The target is a DUF3343 domain-containing protein from Oscillibacter: MRRRIPRCVVSFHTTAGAMAAERLCRREGLEGKLISVPRSITSDCGLAWSAPPELREILERRFREAGIEAAGFHALTL

The starting binder is an antibody Fv: VH: QITLKESGPTLVKPTQTLTLTCTVSGFSLTKAYVHWIRQPPGKALEWLGVIFDDGSKAYNAAFMSRLTITKDNSKNQVVLTMNNMDPVDTATYYCARSEIGTMYLDYWGQGTLVTVSS VL: DIQMTQSPSSLSASVGDRVTITCKASQDINNSLAWYQQKPGKAPKLLIYDASTRATGVPDRFSGSGYGTDFTFTISSLQPEDIATYFCQQMDKLPLTFGQGTKLEIK

Binder residues carry the prefix H: (heavy chain) or L: (light chain), and target residues carry none. Numbering runs sequentially along each chain. All structures and outcomes here are computational predictions, not measurements.

The site spans a helix (Thr15, Met19, Glu22, Arg23, Arg26), strands (Lys33 to Ser36, and Leu47) and loops (Thr14, and Asp44 to Gly46). The heavy chain faces the helix and strands, while CDR-L3 meets the loops, Thr15 and Leu47. Each variant is built on and compared with the current lead, initially the starting design.

## Variant 1

Problem: Would H:F52Y disrupt binding to the target?

Solution: Yes, predicted binding is severely disrupted. In the current lead, H:Phe52 of CDR-H2 rests against Leu34 and Leu47. With tyrosine, the binder cannot be placed reliably, so its new contacts are unknown. The added hydroxyl may be costly to bury against two leucines. H:Phe52 stays.

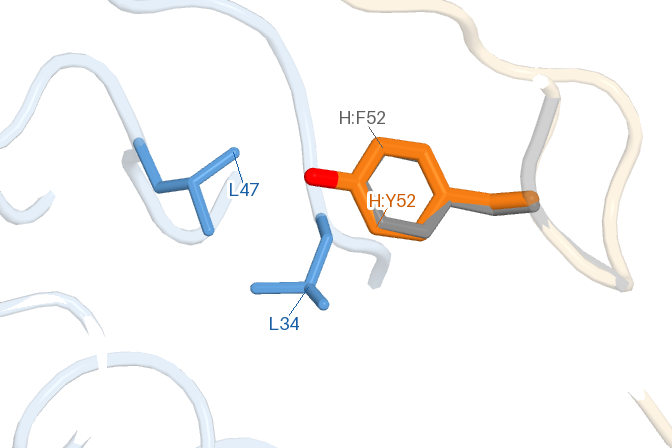
H:F52Y overlaid on the current lead's pose near Leu34 and Leu47, with the old side chain gray, the new one orange and target residues blue. Only one of the repeated predictions is pictured each time, with dashes for its possible hydrogen bonds; the discussion ignores those that don't recur across predictions.

## Variant 2

Problem: Could H:A58S boost the binder's affinity for the target?

Solution: No, predicted binding stays about level. H:Ala58 in CDR-H2 only grazes Ser36 and Leu47. Serine adds a hydrogen bond to Ser36, while L:Leu94 loses contact with Gly46. The new bond may merely replace one with water. The mutation is not kept.

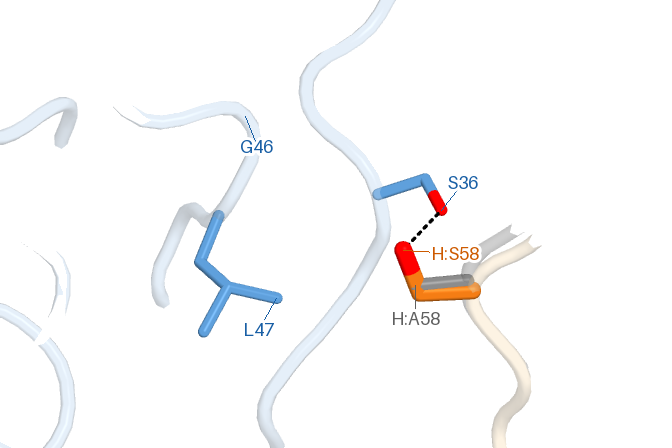
H:A58S with Ser36, Gly46 and Leu47.

## Variant 3

Problem: What does H:Y33I do to binding?

Solution: It greatly impairs predicted binding. H:Tyr33 in CDR-H1 lies against Met19 and hydrogen-bonds to Glu22, whereas the variant has no dependable binding arrangement. Isoleucine is shorter and lacks a hydroxyl, so losing the bond to Glu22 is a plausible cause. H:Tyr33 stays.

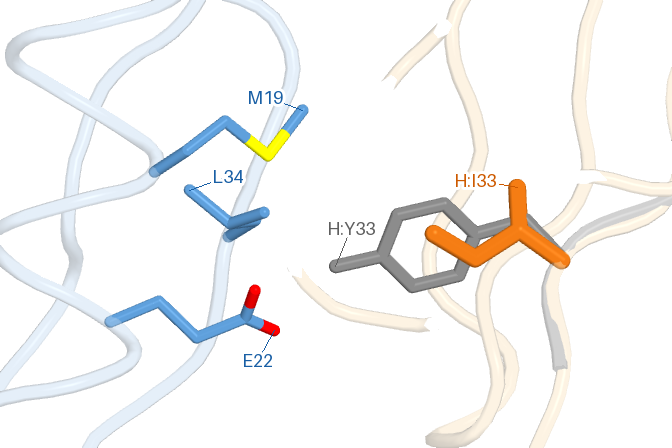
H:Y33I overlaid on the current lead's pose, with Met19, Glu22 and Leu34.

## Variant 4

Problem: Which label fits L:D92Y: beneficial, detrimental or neutral?

Solution: Strongly detrimental, by prediction. L:Asp92 in CDR-L3 sits against Thr14 and shares a backbone-to-backbone hydrogen bond with Thr15. A bulky ring may fit poorly where the main chains come so close, though the variant's placement is too uncertain to tell. The current lead stands.

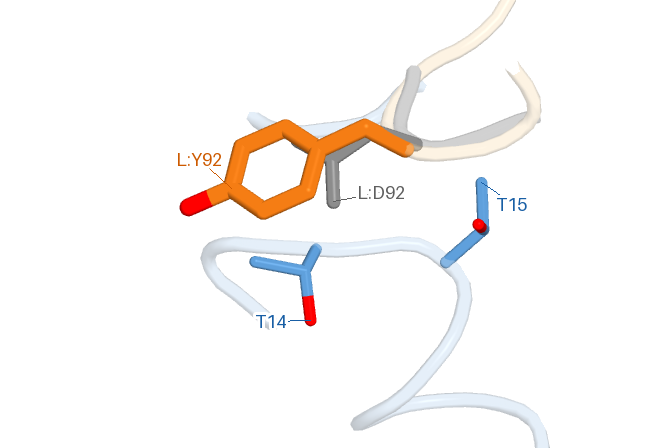
L:D92Y with Thr14 and Thr15.

## Variant 5

Problem: What is your verdict on H:D54W together with L:K93L: a help, a hindrance or neither?

Solution: A hindrance to predicted binding. In the current lead, H:Asp54 of CDR-H2 brushes Lys33, and L:Lys93 of CDR-L3 lies along Asp44 and Cys45. The variant gives no trustworthy contacts. Leucine removes a positive charge near Asp44 and tryptophan adds bulk near Lys33, but neither can be blamed alone. Both are dropped.

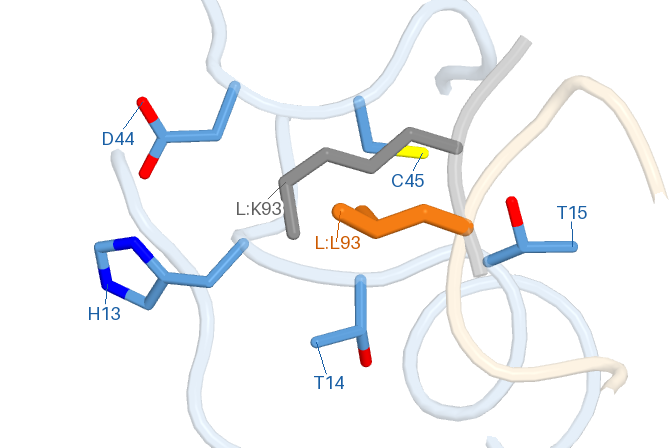
L:K93L with His13, Thr14, Thr15, Asp44 and Cys45.

## Variant 6

Problem: Will the target be bound less tightly after H:G101S?

Solution: No, it is predicted to be bound far more tightly. H:Gly101 in CDR-H3 offers only a backbone hydrogen bond to Arg23. Serine keeps that bond, nestles against Met19 and Arg23, and hydrogen-bonds to Glu22 through both backbone and side chain. Neighbouring H:Ile100 also gains contact with Arg26.

Serine seems small enough to fit against the helix while giving the Glu22 carboxylate a donor, and it may also steady a loop that glycine leaves flexible. This variant becomes the current lead.

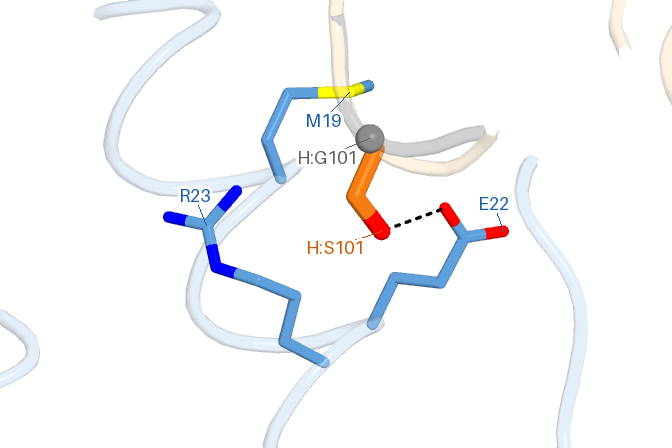
H:G101S with Met19, Glu22 and Arg23.

## Variant 7

Problem: Would L:K93W disrupt binding to the target?

Solution: Yes, modelled binding is badly disrupted. L:Lys93 contacts Asp44 and Cys45, but with tryptophan no convincing complex emerges. A flexible, positive side chain probably suits this acidic loop better than a large, rigid ring. L:Lys93 stays.

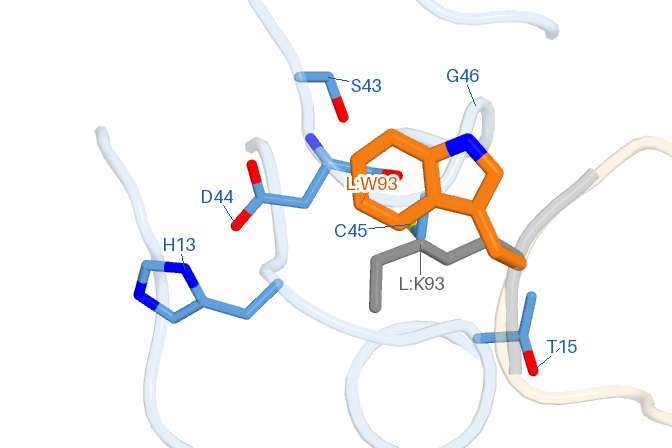
L:K93W overlaid on the current lead's pose, with His13, Thr15 and Ser43 to Gly46.

## Variant 8

Problem: Could H:T102F strengthen the binder's hold on the target?

Solution: No, it is expected to reduce binding. H:Thr102 in CDR-H3 makes only glancing contact with Met19, and phenylalanine does no more despite its size. The contacts do not explain the loss. H:Thr102 stays.

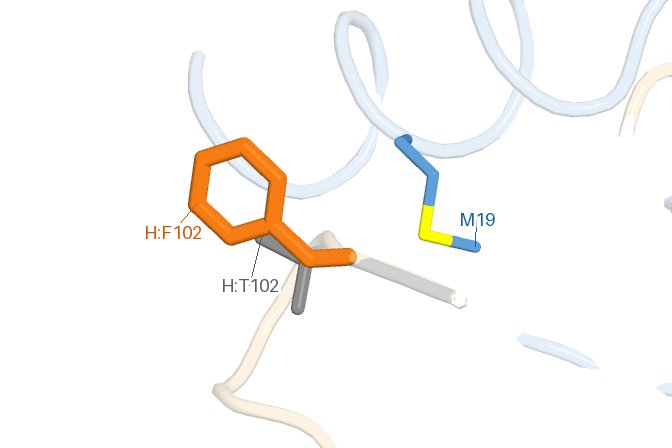
H:T102F with Met19.

## Variant 9

Problem: How does L:L94N affect binding?

Solution: It impairs predicted binding. L:Leu94 in CDR-L3 covers Gly46 and Leu47, and its backbone hydrogen-bonds to that of Cys45. Asparagine keeps the bond and the Gly46 contact but loses Leu47. H:Phe52 also parts from Leu47, and H:Ser101 from Met19. This suggests that leucine completes a hydrophobic cluster that a polar amide cannot sustain. The mutation is dropped.

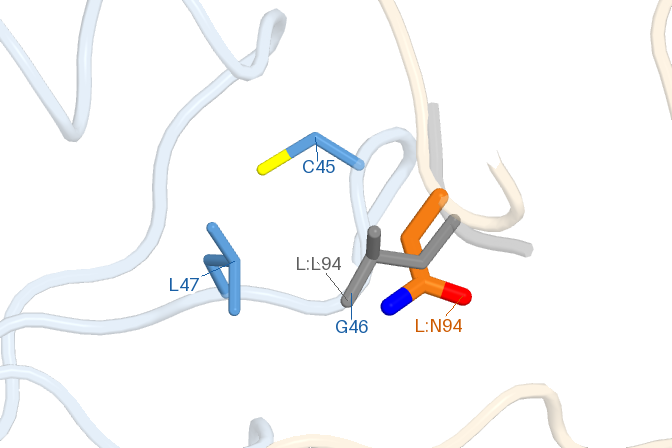
L:L94N with Cys45, Gly46 and Leu47.

## Variant 10

Problem: Is H:Y33G best labelled beneficial, detrimental or neutral?

Solution: Detrimental, with a large predicted loss. In the current lead, H:Tyr33 hydrogen-bonds to Glu22. Glycine removes the side chain, and the binder's position becomes uncertain. As with isoleucine, the likely problem is the absence of a ring holding a hydroxyl within reach of Glu22. The current lead stands.

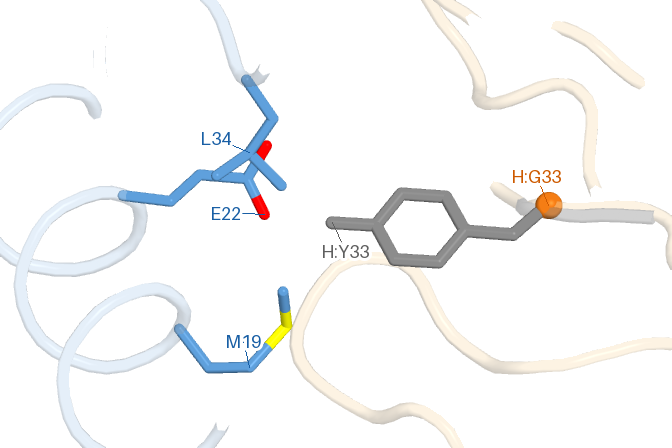
H:Y33G overlaid on the current lead's pose, with Met19, Glu22 and Leu34.

## Variant 11

Problem: Is H:L105F combined with L:S52T a help, a hindrance or neither?

Solution: A help, according to the prediction. Neither H:Leu105 in CDR-H3 nor L:Ser52 in CDR-L2 touches the target consistently, and nor do their replacements, so the contacts leave the gain unexplained. An effect on the antibody's internal packing is possible, but neither mutation can be credited separately. Both are carried into the current lead.

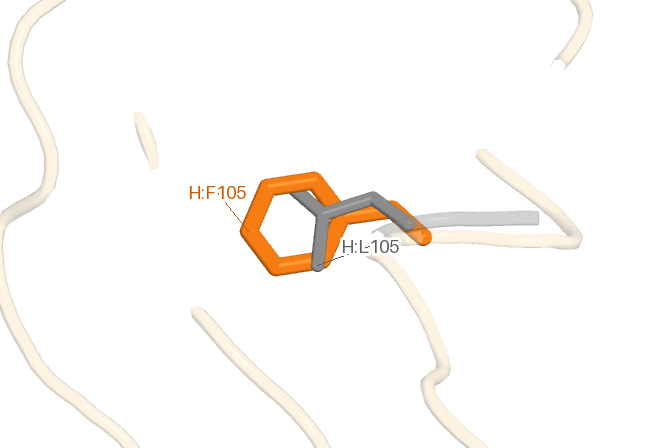
H:L105F, with no target residue close enough to be drawn.

## Variant 12

Problem: Will the target be held less tightly after H:D54S?

Solution: No, computed binding is tighter. H:Asp54 now rests against Lys33, and serine does the same, so the contacts offer no clear reason. Although aspartate might seem a natural partner for lysine, removing its charge may ease repulsion with adjacent H:Asp53 or lower the cost of shedding water. This variant becomes the current lead.

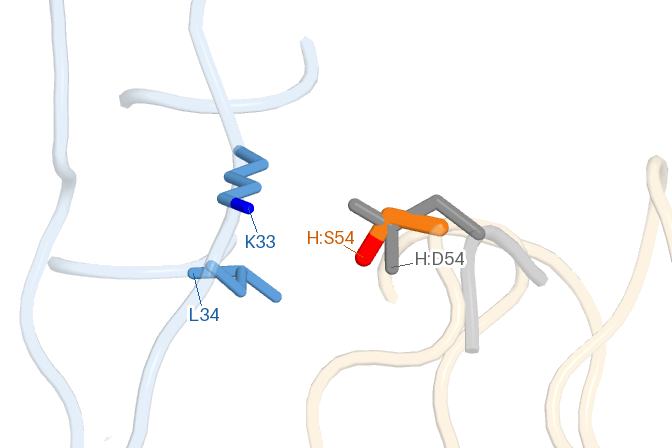
H:D54S with Lys33 and Leu34.

## Variant 13

Problem: Would H:S56V together with H:A58L disrupt binding?

Solution: Yes, predicted binding falls sharply. In CDR-H2, H:Ser56 hydrogen-bonds to the Leu34 backbone, and H:Ala58 sits against Ser36. Valine loses that bond and only skims Leu34 and Ile35, while leucine reaches both Ser36 and Leu47.

Elsewhere, L:Met91 gains contact with Ala16, but H:Ser54 loses Lys33, L:Lys93 loses Cys45, and the backbone bond between L:Leu94 and Cys45 disappears. The larger, nonpolar pair may shift the binder out of register, though their separate effects are unknown. Neither is kept.

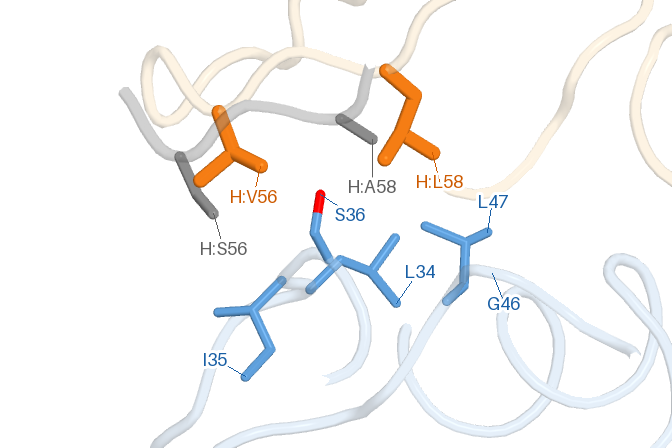
H:S56V and H:A58L with Leu34, Ile35, Ser36, Gly46 and Leu47.

## Variant 14

Problem: Could H:S54R boost affinity for the target?

Solution: No, binding is predicted to stay much the same. Arginine keeps serine's contact with Lys33 and adds a hydrogen bond to the Gly32 backbone, while H:Ser56 gains contact with Ile35. However, arginine also brings positive charge close to Arg26, which may cancel those gains. H:Ser54 stays.

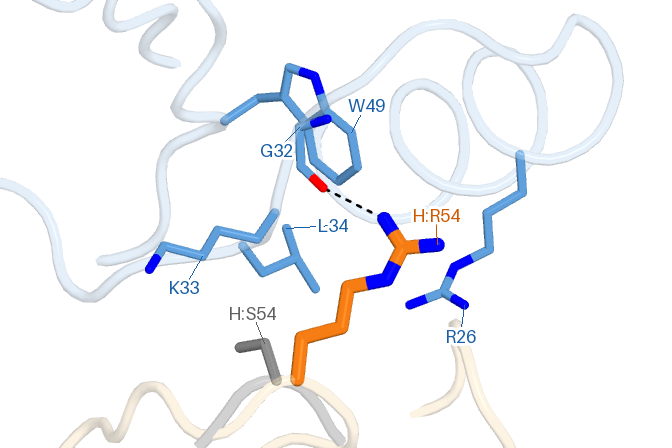
H:S54R with Arg26, Gly32, Lys33, Leu34 and Trp49.

## Variant 15

Problem: What does L:D92Y do to binding when made in the current lead?

Solution: It impairs predicted binding, though by a smaller margin than in variant 4. Tyrosine keeps the Thr14 contact and the backbone-to-backbone bond with Thr15. However, Thr15 loses a further hydrogen bond with this residue and another with L:Met91. L:Leu94 gains a bond to Thr15 but loses Gly46, and H:Ser56 picks up Ile35. The ring appears to unsettle the fit of CDR-L3 around Thr15. L:Asp92 stays.

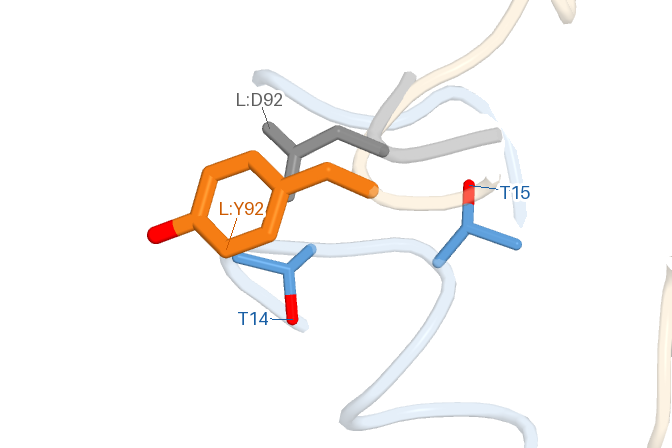
L:D92Y beside Thr14 and Thr15.

## The resulting design

The best design overall comes from variant 12 and carries H:D54S, H:G101S, H:L105F and L:S52T. Its predicted binding is far better than that of the start, and its interface is modelled with confidence.

Its sequence is: VH: QITLKESGPTLVKPTQTLTLTCTVSGFSLTKAYVHWIRQPPGKALEWLGVIFDSGSKAYNAAFMSRLTITKDNSKNQVVLTMNNMDPVDTATYYCARSEISTMYFDYWGQGTLVTVSS VL: DIQMTQSPSSLSASVGDRVTITCKASQDINNSLAWYQQKPGKAPKLLIYDATTRATGVPDRFSGSGYGTDFTFTISSLQPEDIATYFCQQMDKLPLTFGQGTKLEIK

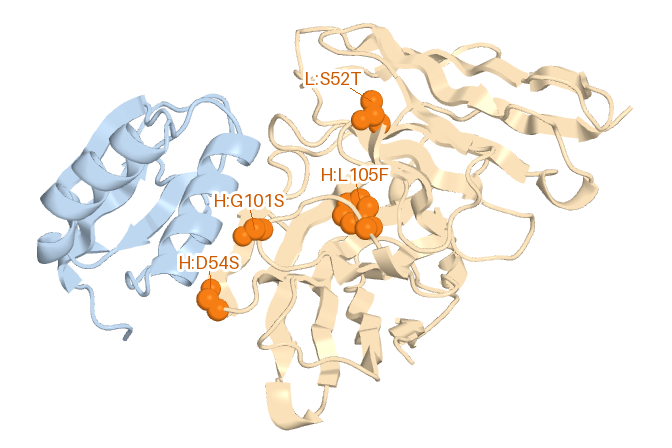
The whole final complex, with the target pale blue, the binder pale orange and side chains that differ from the start as orange spheres.

## What this target wants

Along the helix, the predictions favor hydrogen-bond donors for Glu22: tyrosine at H:33 and a small serine at H:101. Around them, H:Met103 covers Met19, and H:Asp53 forms a salt bridge with Arg26.

On the strands, they favor hydrophobic H:Phe52 and L:Leu94 around Leu47, with small residues at H:56 and H:58 and a hydroxyl for the Leu34 backbone. At H:54, serine is preferred to aspartate, and arginine does about as well as serine. By the loops, they favor keeping L:Asp92, L:Lys93 and the CDR-L3 backbone bonds to Thr15 and Cys45. Away from the interface, H:Phe105 and L:Thr52 are favored as a pair.

The predictions argue against removing the tyrosine at H:33, adding polarity to the leucine patch, or placing large aromatics at L:92, L:93 or H:102. They favor a close fit over added bulk, and they do not reward every extra hydrogen bond.